# Reading a nanobody interface on a DUF1285 protein, one step at a time

The target is a bacterial DUF1285 domain-containing protein.

Target sequence: MLAQIETREANSTARQPWNPAHCGDVDIRIASDGTWYHEGRPFQREQLVKLFASVLRREADGHYYLLTPAEKMRIQVDDAPFVAVQLEQIPEPEPSLLFTTNLGEQVVADADHPIRVEFDPATGEPRPYIHFRDNLDALINRSVYLELVELGELFEQHGRRHLGVTSQGVRFDLGCIDE

Starting nanobody, numbered sequentially along the chain: QVQLQESGGGLVAAGGSLRLSCAASGNTDLIVTMGWYRQAPGKERELVASILFEIFARYADSVKGRFTISRDNAKNTVYLAMASLKPEDTAVYYCAALVIYYSSGTLFDVTFPYYWGQGTQVTVSS

Predicted complex (target, then binder):
Amino acid sequence: MLAQIETREANSTARQPWNPAHCGDVDIRIASDGTWYHEGRPFQREQLVKLFASVLRREADGHYYLLTPAEKMRIQVDDAPFVAVQLEQIPEPEPSLLFTTNLGEQVVADADHPIRVEFDPATGEPRPYIHFRDNLDALINRSVYLELVELGELFEQHGRRHLGVTSQGVRFDLGCIDE
Amino acid sequence: QVQLQESGGGLVAAGGSLRLSCAASGNTDLIVTMGWYRQAPGKERELVASILFEIFARYADSVKGRFTISRDNAKNTVYLAMASLKPEDTAVYYCAALVIYYSSGTLFDVTFPYYWGQGTQVTVSS
């Protein structure tokens, strides 16, 4: 008997228990709309994309990698690696905002998974995100962002009016409305 | 839950060629990496070549330019084409599959068991 099933370290945390040699860059790009490309062509197999997403990690250097116990390959991500494409309000037991990504993963906005809005310094356009885990975010697409704005309530911060949404008892700032 | 069936080993003269095959069956949609390792007498098992995600091949430095790994996705079979064989390539060659398992039903809570074939002897005579 030469070899049988080898048990790898169980991955029970977001930390990287594996230390494979870095294998260099691969021509994979995640576009801002969540589409995955290989050599400039979109992947047509959804299951393969979900497999890639399962091993996607963002390292302390700010770069994105496909990481397994055997290999580490750097990829390109144009904005965020995921896109939130659906929002659902959950009224009980604590009013919450549930986001669903383009790959079907779900996250409830809370203190550990905050909503964050950045603004383009040249245009002022909002770039809203929700945090998944580690350093992985989802870009909130335009239609979902408009739903958030519609749910928003005014609050005052530093003498200016802001629009906010609340989920799991945490208020998230969507930005200042005093132009 | 993945089974690996190897074939193609044997005796070959130096400078010759062999083609190894490894067919995967079972839960093959969960295979992340397939590849070949080898173990020569008195040495540790070492990576020869692998394909990550059906796409990205990598090779040990000692075989670059002589060996080619390829995969037939329809058959879930990986091949190792070995050319310009040297006596130093003599070893037992093992097919391996790294498989992903989702322990909580999310994309991010995963483990990676390896599955191994039984090995096939490659002997290169001078």

The structures are computed models, and every effect on binding reported here comes from a computed interface score, not an experiment.

## R to G at position 58, L to P at position 107

Q: In CDR2, the binder's R58 forms a salt bridge with the target's E71 and a hydrogen bond to the backbone of A70. In CDR3, L107 makes backbone hydrogen bonds to the target's S54 and E105. Is the variant with both substitutions expected to keep, gain or lose binding?

A: Likely to keep it, so the baseline stays. G58 merely comes near the target's H22 and P107 sits close to E105, with the earlier bonds gone. The pose shifts, and the binder's W116 now meets S12. The contacts don't really explain why so large a loss is tolerated.

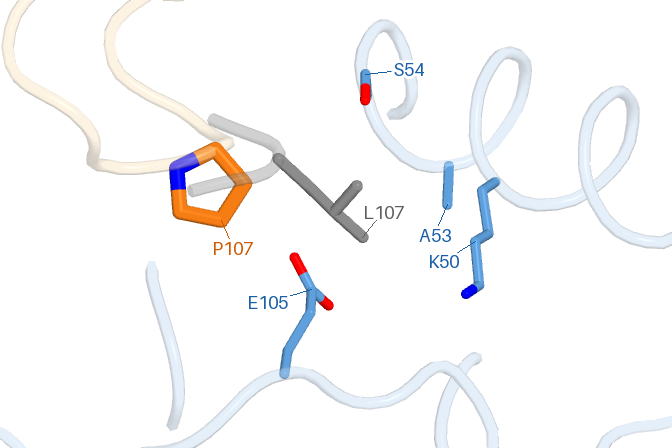
L to P at position 107, near the target's K50, S54 and E105; the old side chain is gray, the new one orange and the target's residues blue. Only one of the repeated predictions is pictured each time, with dashes for its possible hydrogen bonds; the text goes by what most predictions agree on, which may be fewer bonds.

## F to D at position 108, Y to F at position 115

Q: Both residues are in CDR3. The binder's F108 lies against the target's F82, F132 and R133, while Y115 has no steady contact. Thinking about this pair for the binder. Worth it?

A: Not for binding; no real change is predicted, and the baseline stays. D108 gives up the aromatic contacts and ends up near the target's D134, a like charge. The pose shifts and F53 gains contact with T68 and M73, which may offset some of the loss.

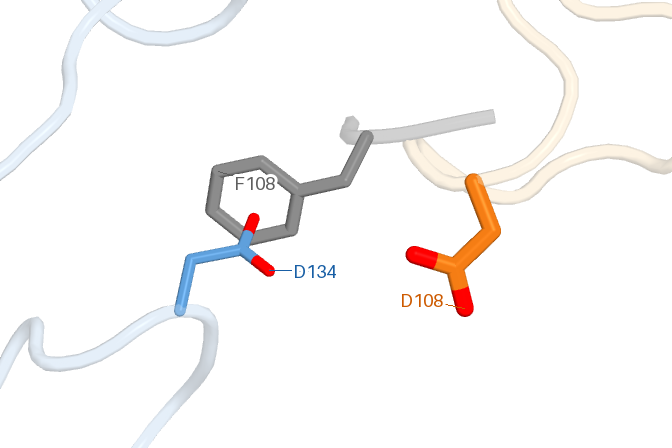
F to D at position 108, with the target's D134 and the old binder laid onto the new pose.

## L to I at position 52, F to Y at position 56

Q: These CDR2 neighbors both face the target. L52 touches E71 and M73; F56 touches V26, I28, H38 and M73. Predict the outcome of the two substitutions on complex formation.

A: They are predicted to leave it essentially unaffected, and the baseline stays. I52 keeps both of its contacts, while Y56 keeps only V26 and M73. Both changes are mild ones, swapping one aliphatic or aromatic side chain for another, which probably explains the small effect.

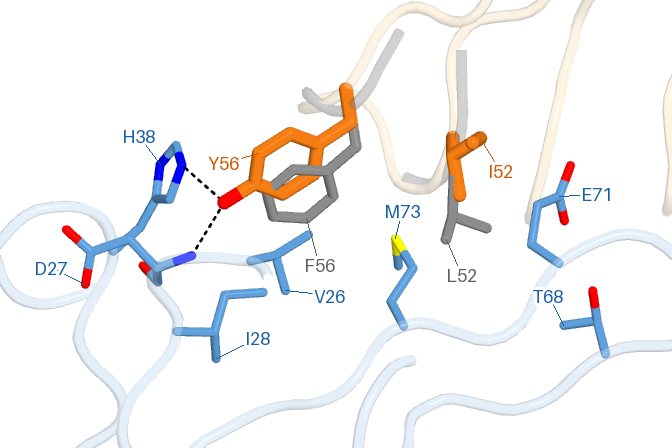
L to I at position 52 and F to Y at position 56, near the target's V26, H38, E71 and M73.

## F to L at position 108, Y to T at position 115

Q: The baseline still has F108 against the target's F82, F132 and R133, and Y115 without a steady contact. Is the effect of this pair on affinity positive, negative or null?

A: Strongly negative, by prediction, so the baseline stays. The model no longer settles on a trustworthy placement, leaving no new contacts to read. Losing the aromatic ring at 108 is not a convincing reason alone, since D108 lost it too and held level. The cause stays open.

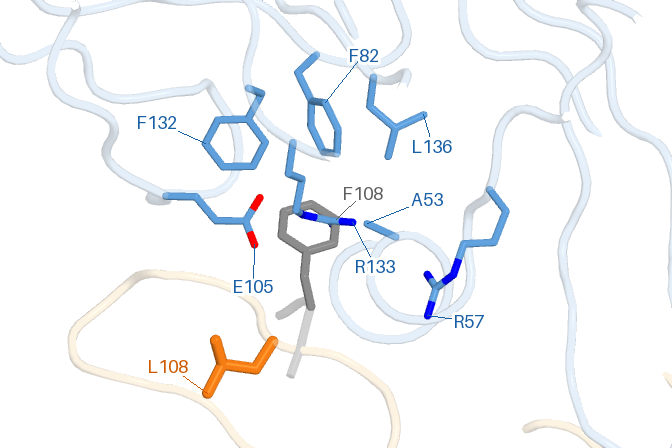
F to L at position 108, near the target's F82, F132 and R133.

## V to L at position 110, F to Y at position 112

Q: In CDR3, the binder's V110 only grazes the target's S54 and R57, whereas F112 is nestled against W18, V55 and P69. Is the variant a gain or a loss for binding?

A: Seemingly a large loss, as modelled; the baseline stays. Again no reliable pose emerges. One possible reason is that Y112 brings a polar hydroxyl to a largely nonpolar patch, but L110 changed at the same time and the two effects can't be separated.

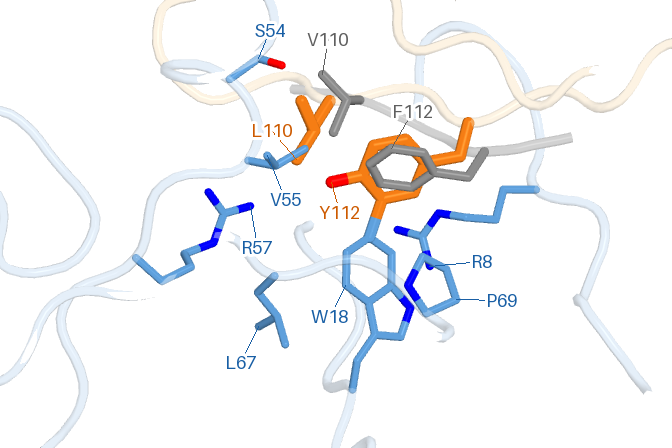
V to L at position 110 and F to Y at position 112, near the target's W18, V55 and P69.

## L to I at position 98, Y to F at position 115

Q: The binder's L98, at the start of CDR3, sits at the fringe of the target's T68, P69 and A70. Y115 has no steady contact. What is the expected binding outcome relative to the baseline?

A: Likely comparable, so the baseline stays. I98 remains loosely near P69 and A70. Y114 picks up P69, while I55 loses H38 and L107 loses its backbone hydrogen bond to S54. Isomeric side chains at a lightly used position would be expected to change little.

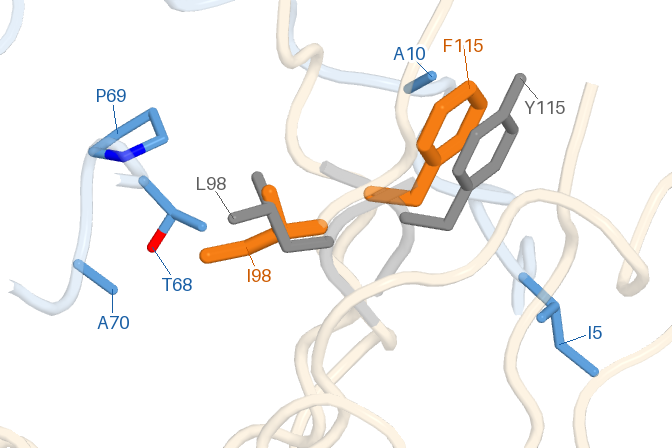
L to I at position 98 and Y to F at position 115, near the target's T68, P69 and A70.

## D to E at position 29, D to K at position 109

Q: Neither the binder's D29, in CDR1, nor D109, in CDR3, has a steady contact with the target. Is this variant expected to keep, gain or lose binding?

A: Likely to lose binding, by a plain margin; the baseline stays. The new residues touch nothing steadily either. The pose shifts, and hydrogen bonds from S50 to E71 and from L107's backbone to S54 and E105 disappear. Reversing the charge at 109 may contribute, but the contacts don't settle it.

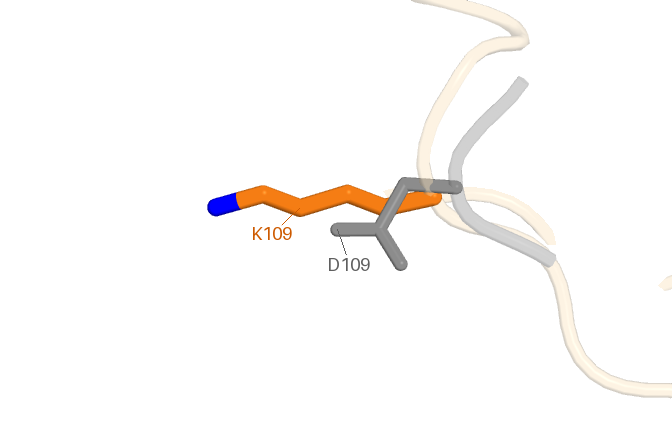
D to K at position 109, with the old binder laid onto the new pose and no target residue close enough to draw.

## I to H at position 55, I to D at position 100

Q: The binder's I55, in CDR2, rests on the target's H38 and F43. I100, in CDR3, rests on L51. Thinking about replacing both. Worth it?

A: Probably not; binding is predicted to fall sharply, and the baseline stays. No dependable pose remains. Both substitutions put polar or charged groups where the binder had offered greasy ones, a likely reason for the drop, though neither was tried alone.

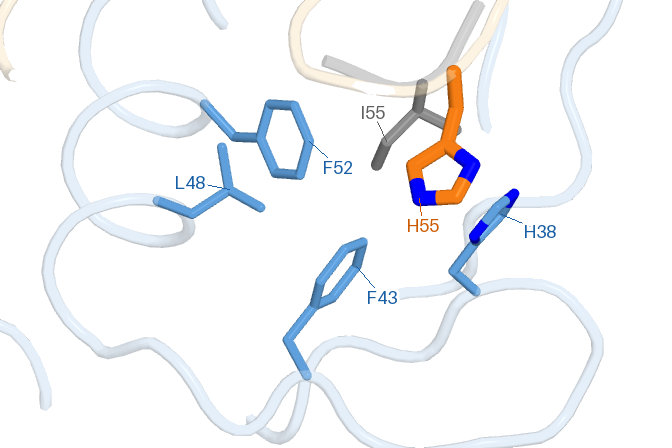
I to H at position 55, laid onto the earlier design's pose near the target's H38, F43 and F52.

## Y to W at position 102, L to I at position 107

Q: Both residues belong to CDR3. The binder's Y102 contacts and hydrogen-bonds the target's S54; L107 makes backbone hydrogen bonds to S54 and E105. Predict the outcome of this pair on complex formation.

A: It is predicted to be left about where it was, and the baseline stays. W102 keeps the S54 bond and also reaches L51. I107 keeps its backbone bond to E105, loses the one to S54 and touches A53. Much of the original contact survives, which fits a level result.

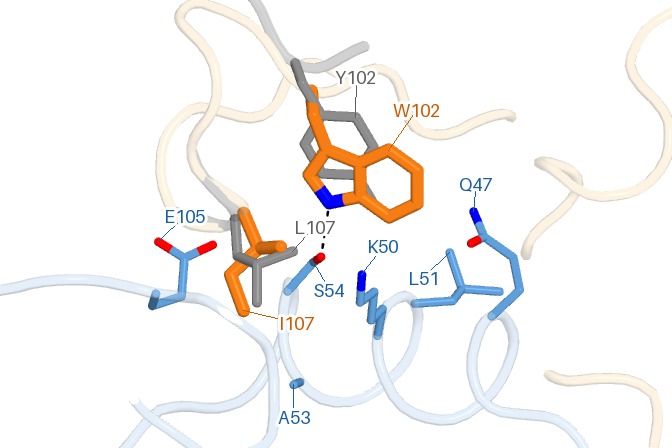
Y to W at position 102 and L to I at position 107, near the target's L51, S54 and E105.

## S to G at position 50, Y to H at position 115

Q: The binder's S50, in CDR2, hydrogen-bonds the target's E71, and Y115 in CDR3 has no steady contact. Is the effect of this pair on affinity positive, negative or null?

A: Null, or close to it, by prediction; the baseline stays. G50 has no side chain with which to replace the bond, and H115 finds no steady partner. The pose shifts and F53 gains M73, so the S50 bond looks dispensable.

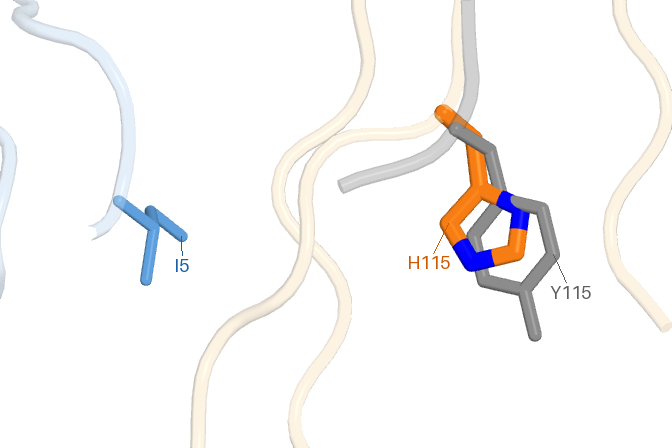
Y to H at position 115, with the target's I5.

## F to G at position 108, P to T at position 113

Q: In CDR3, the binder's F108 lies against the target's F82, F132 and R133, while P113 has no steady contact. Is this variant a gain or a loss for binding?

A: Seemingly a plain gain, as predicted, and this variant becomes the baseline. G108 is only close to E105 and R133, while T113 now touches R8. I55 adds I28 and F112 adds T68. The bulky ring at 108 seems unnecessary, in line with D108, but the pair's gain can't be assigned to either substitution.

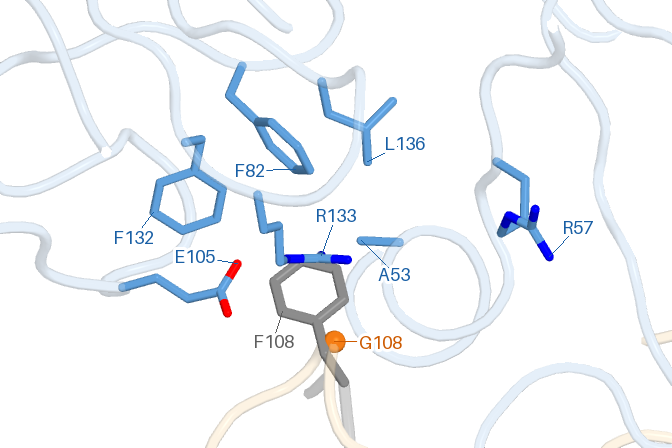
F to G at position 108, near the target's F82, E105, F132 and R133.

## D to N at position 29, Y to R at position 114

Q: In the new baseline, the binder's D29 in CDR1 comes close to the target's L51, and Y114 in CDR3 shares a backbone-to-backbone hydrogen bond with E9. What is the expected outcome relative to the baseline?

A: Likely comparable, so the baseline stays. N29 touches Q47. R114 loses the backbone bond but lies against E9, where opposite charges may compensate. The pose shifts, with F53 gaining T68 and M73.

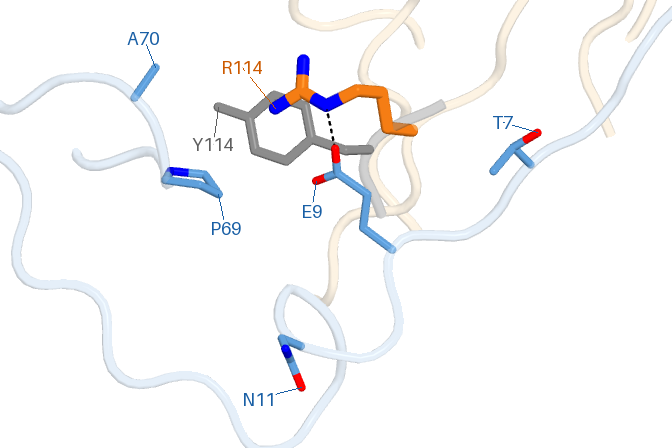
Y to R at position 114, near the target's E9, N11 and P69.

## D to L at position 29, L to M at position 98

Q: The binder's D29 is still only close to the target's L51, and L98 now rests on P69. Is this variant expected to keep, gain or lose binding?

A: Likely to keep it; the baseline stays. L29 has no steady contact, while M98 holds P69 and adds T68. F53 trades L48 for T68 and M73. One nonpolar side chain replacing another at 98 plausibly preserves that contact.

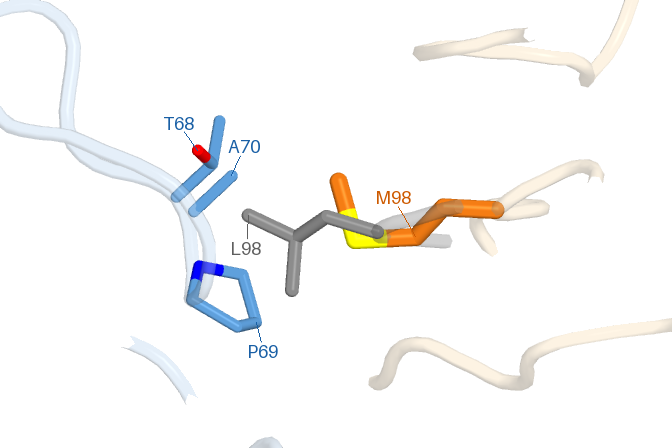
L to M at position 98, near the target's T68, P69 and A70.

## F to Y at position 56, Y to W at position 114

Q: The binder's F56, in CDR2, now touches the target's V26 and M73. Y114, in CDR3, has its backbone-to-backbone hydrogen bond with E9. Thinking about this pair. Worth it?

A: Probably, yes. A plain gain in binding is predicted, and this variant becomes the baseline. Y56 hydrogen-bonds H22 and still meets M73; W114 gives up the E9 bond and lies on A70. L107's backbone regains its bond to S54. The tyrosine's new polar contact may help, but Y56 beside I52 had held level without it, and W114 shares any credit.

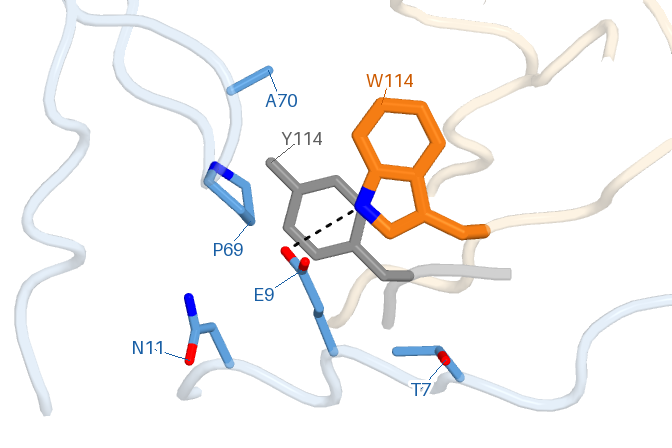
Y to W at position 114, near the target's E9, P69 and A70.

## Y to N at position 101, V to I at position 110

Q: Both residues are in CDR3. The binder's Y101 has no steady contact, and V110 now rests on the target's W18. Predict the outcome of this pair on complex formation.

A: It is predicted to be favored, by a plain margin, and this variant becomes the baseline. N101 still touches nothing steadily. I110 keeps W18 and adds S54, and the pose shifts. The slightly larger nonpolar side chain may fill that spot better, though N101 could also matter.

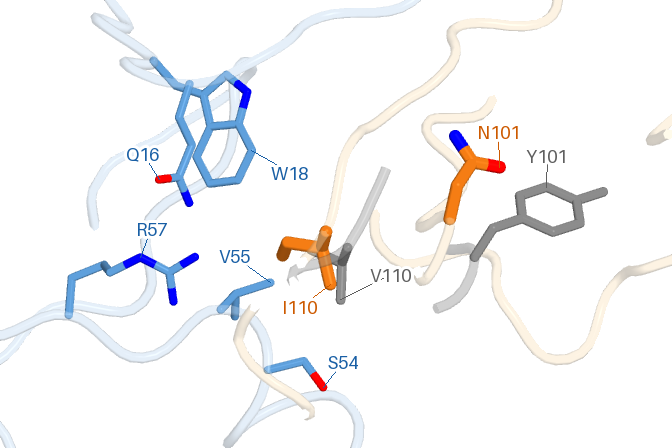
Y to N at position 101 and V to I at position 110, near the target's W18, S54 and V55.

## L to A at position 52, Y to W at position 102

Q: The binder's L52, in CDR2, rests on the target's E71. Y102, in CDR3, contacts and hydrogen-bonds S54. Is the effect of this pair on affinity positive, negative or null?

A: Negative, by a plain margin, as predicted; the baseline stays. A52 still reaches E71 but is smaller. W102 touches K50, L51 and S54 without the hydrogen bond, and L107's backbone loses its own bond to S54. Fewer polar links to S54 may be part of the reason.

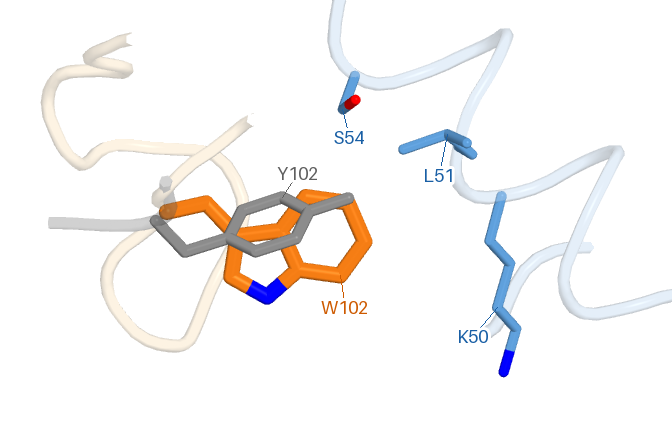
Y to W at position 102, near the target's K50, L51 and S54.

## The final design

The best design is the baseline from the step that introduced N101 and I110. It also carries Y56, G108, T113 and W114, and is predicted to be far better than the start.

Final nanobody sequence: QVQLQESGGGLVAAGGSLRLSCAASGNTDLIVTMGWYRQAPGKERELVASILFEIYARYADSVKGRFTISRDNAKNTVYLAMASLKPEDTAVYYCAALVINYSSGTLGDITFTWYWGQGTQVTVSS

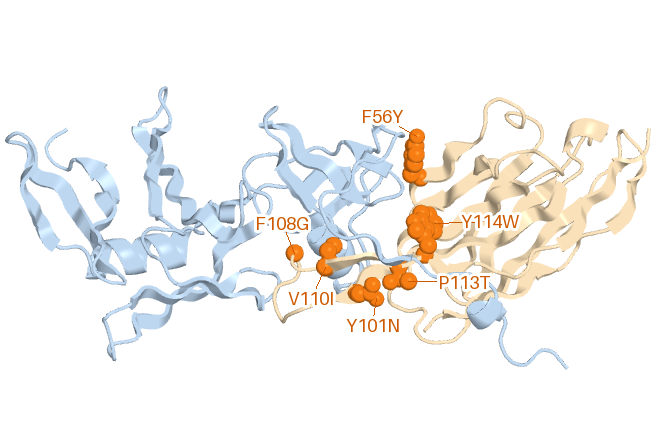
The whole final complex, with the target pale blue, the binder pale orange and the side chains that differ from the start as orange spheres.

## What this target wants from a binder

The predictions favor a nonpolar core in CDR2. F53 covers the target's L48, L51 and F52, and I55 covers V26, I28, H38 and F52. Histidine at 55 is best avoided, as is aspartate at 100, though they failed together. Position 52 accepts leucine or isoleucine; alanine came with a loss, alongside W102. Tyrosine at 56 can hydrogen-bond H22.

In CDR3, F112 sits among W18, V55, T68 and P69 and is worth keeping nonpolar. Isoleucine at 110 belongs to a winning pair; leucine there appeared only in a failed one. Tyrosine at 102 suits S54, and tryptophan brought no gain in either pairing. Glycine at 108 is favored within its pair, and its backbone bonds R57 in the final model. Tryptophan at 114, resting on A70, also comes from a winning pair.

Some contacts look negotiable: losing the S50 bond, or R58's salt bridge, left predicted binding level. Positions 29 and 98 tolerated several changes, but lysine at 109 with glutamate at 29 is a pairing to avoid.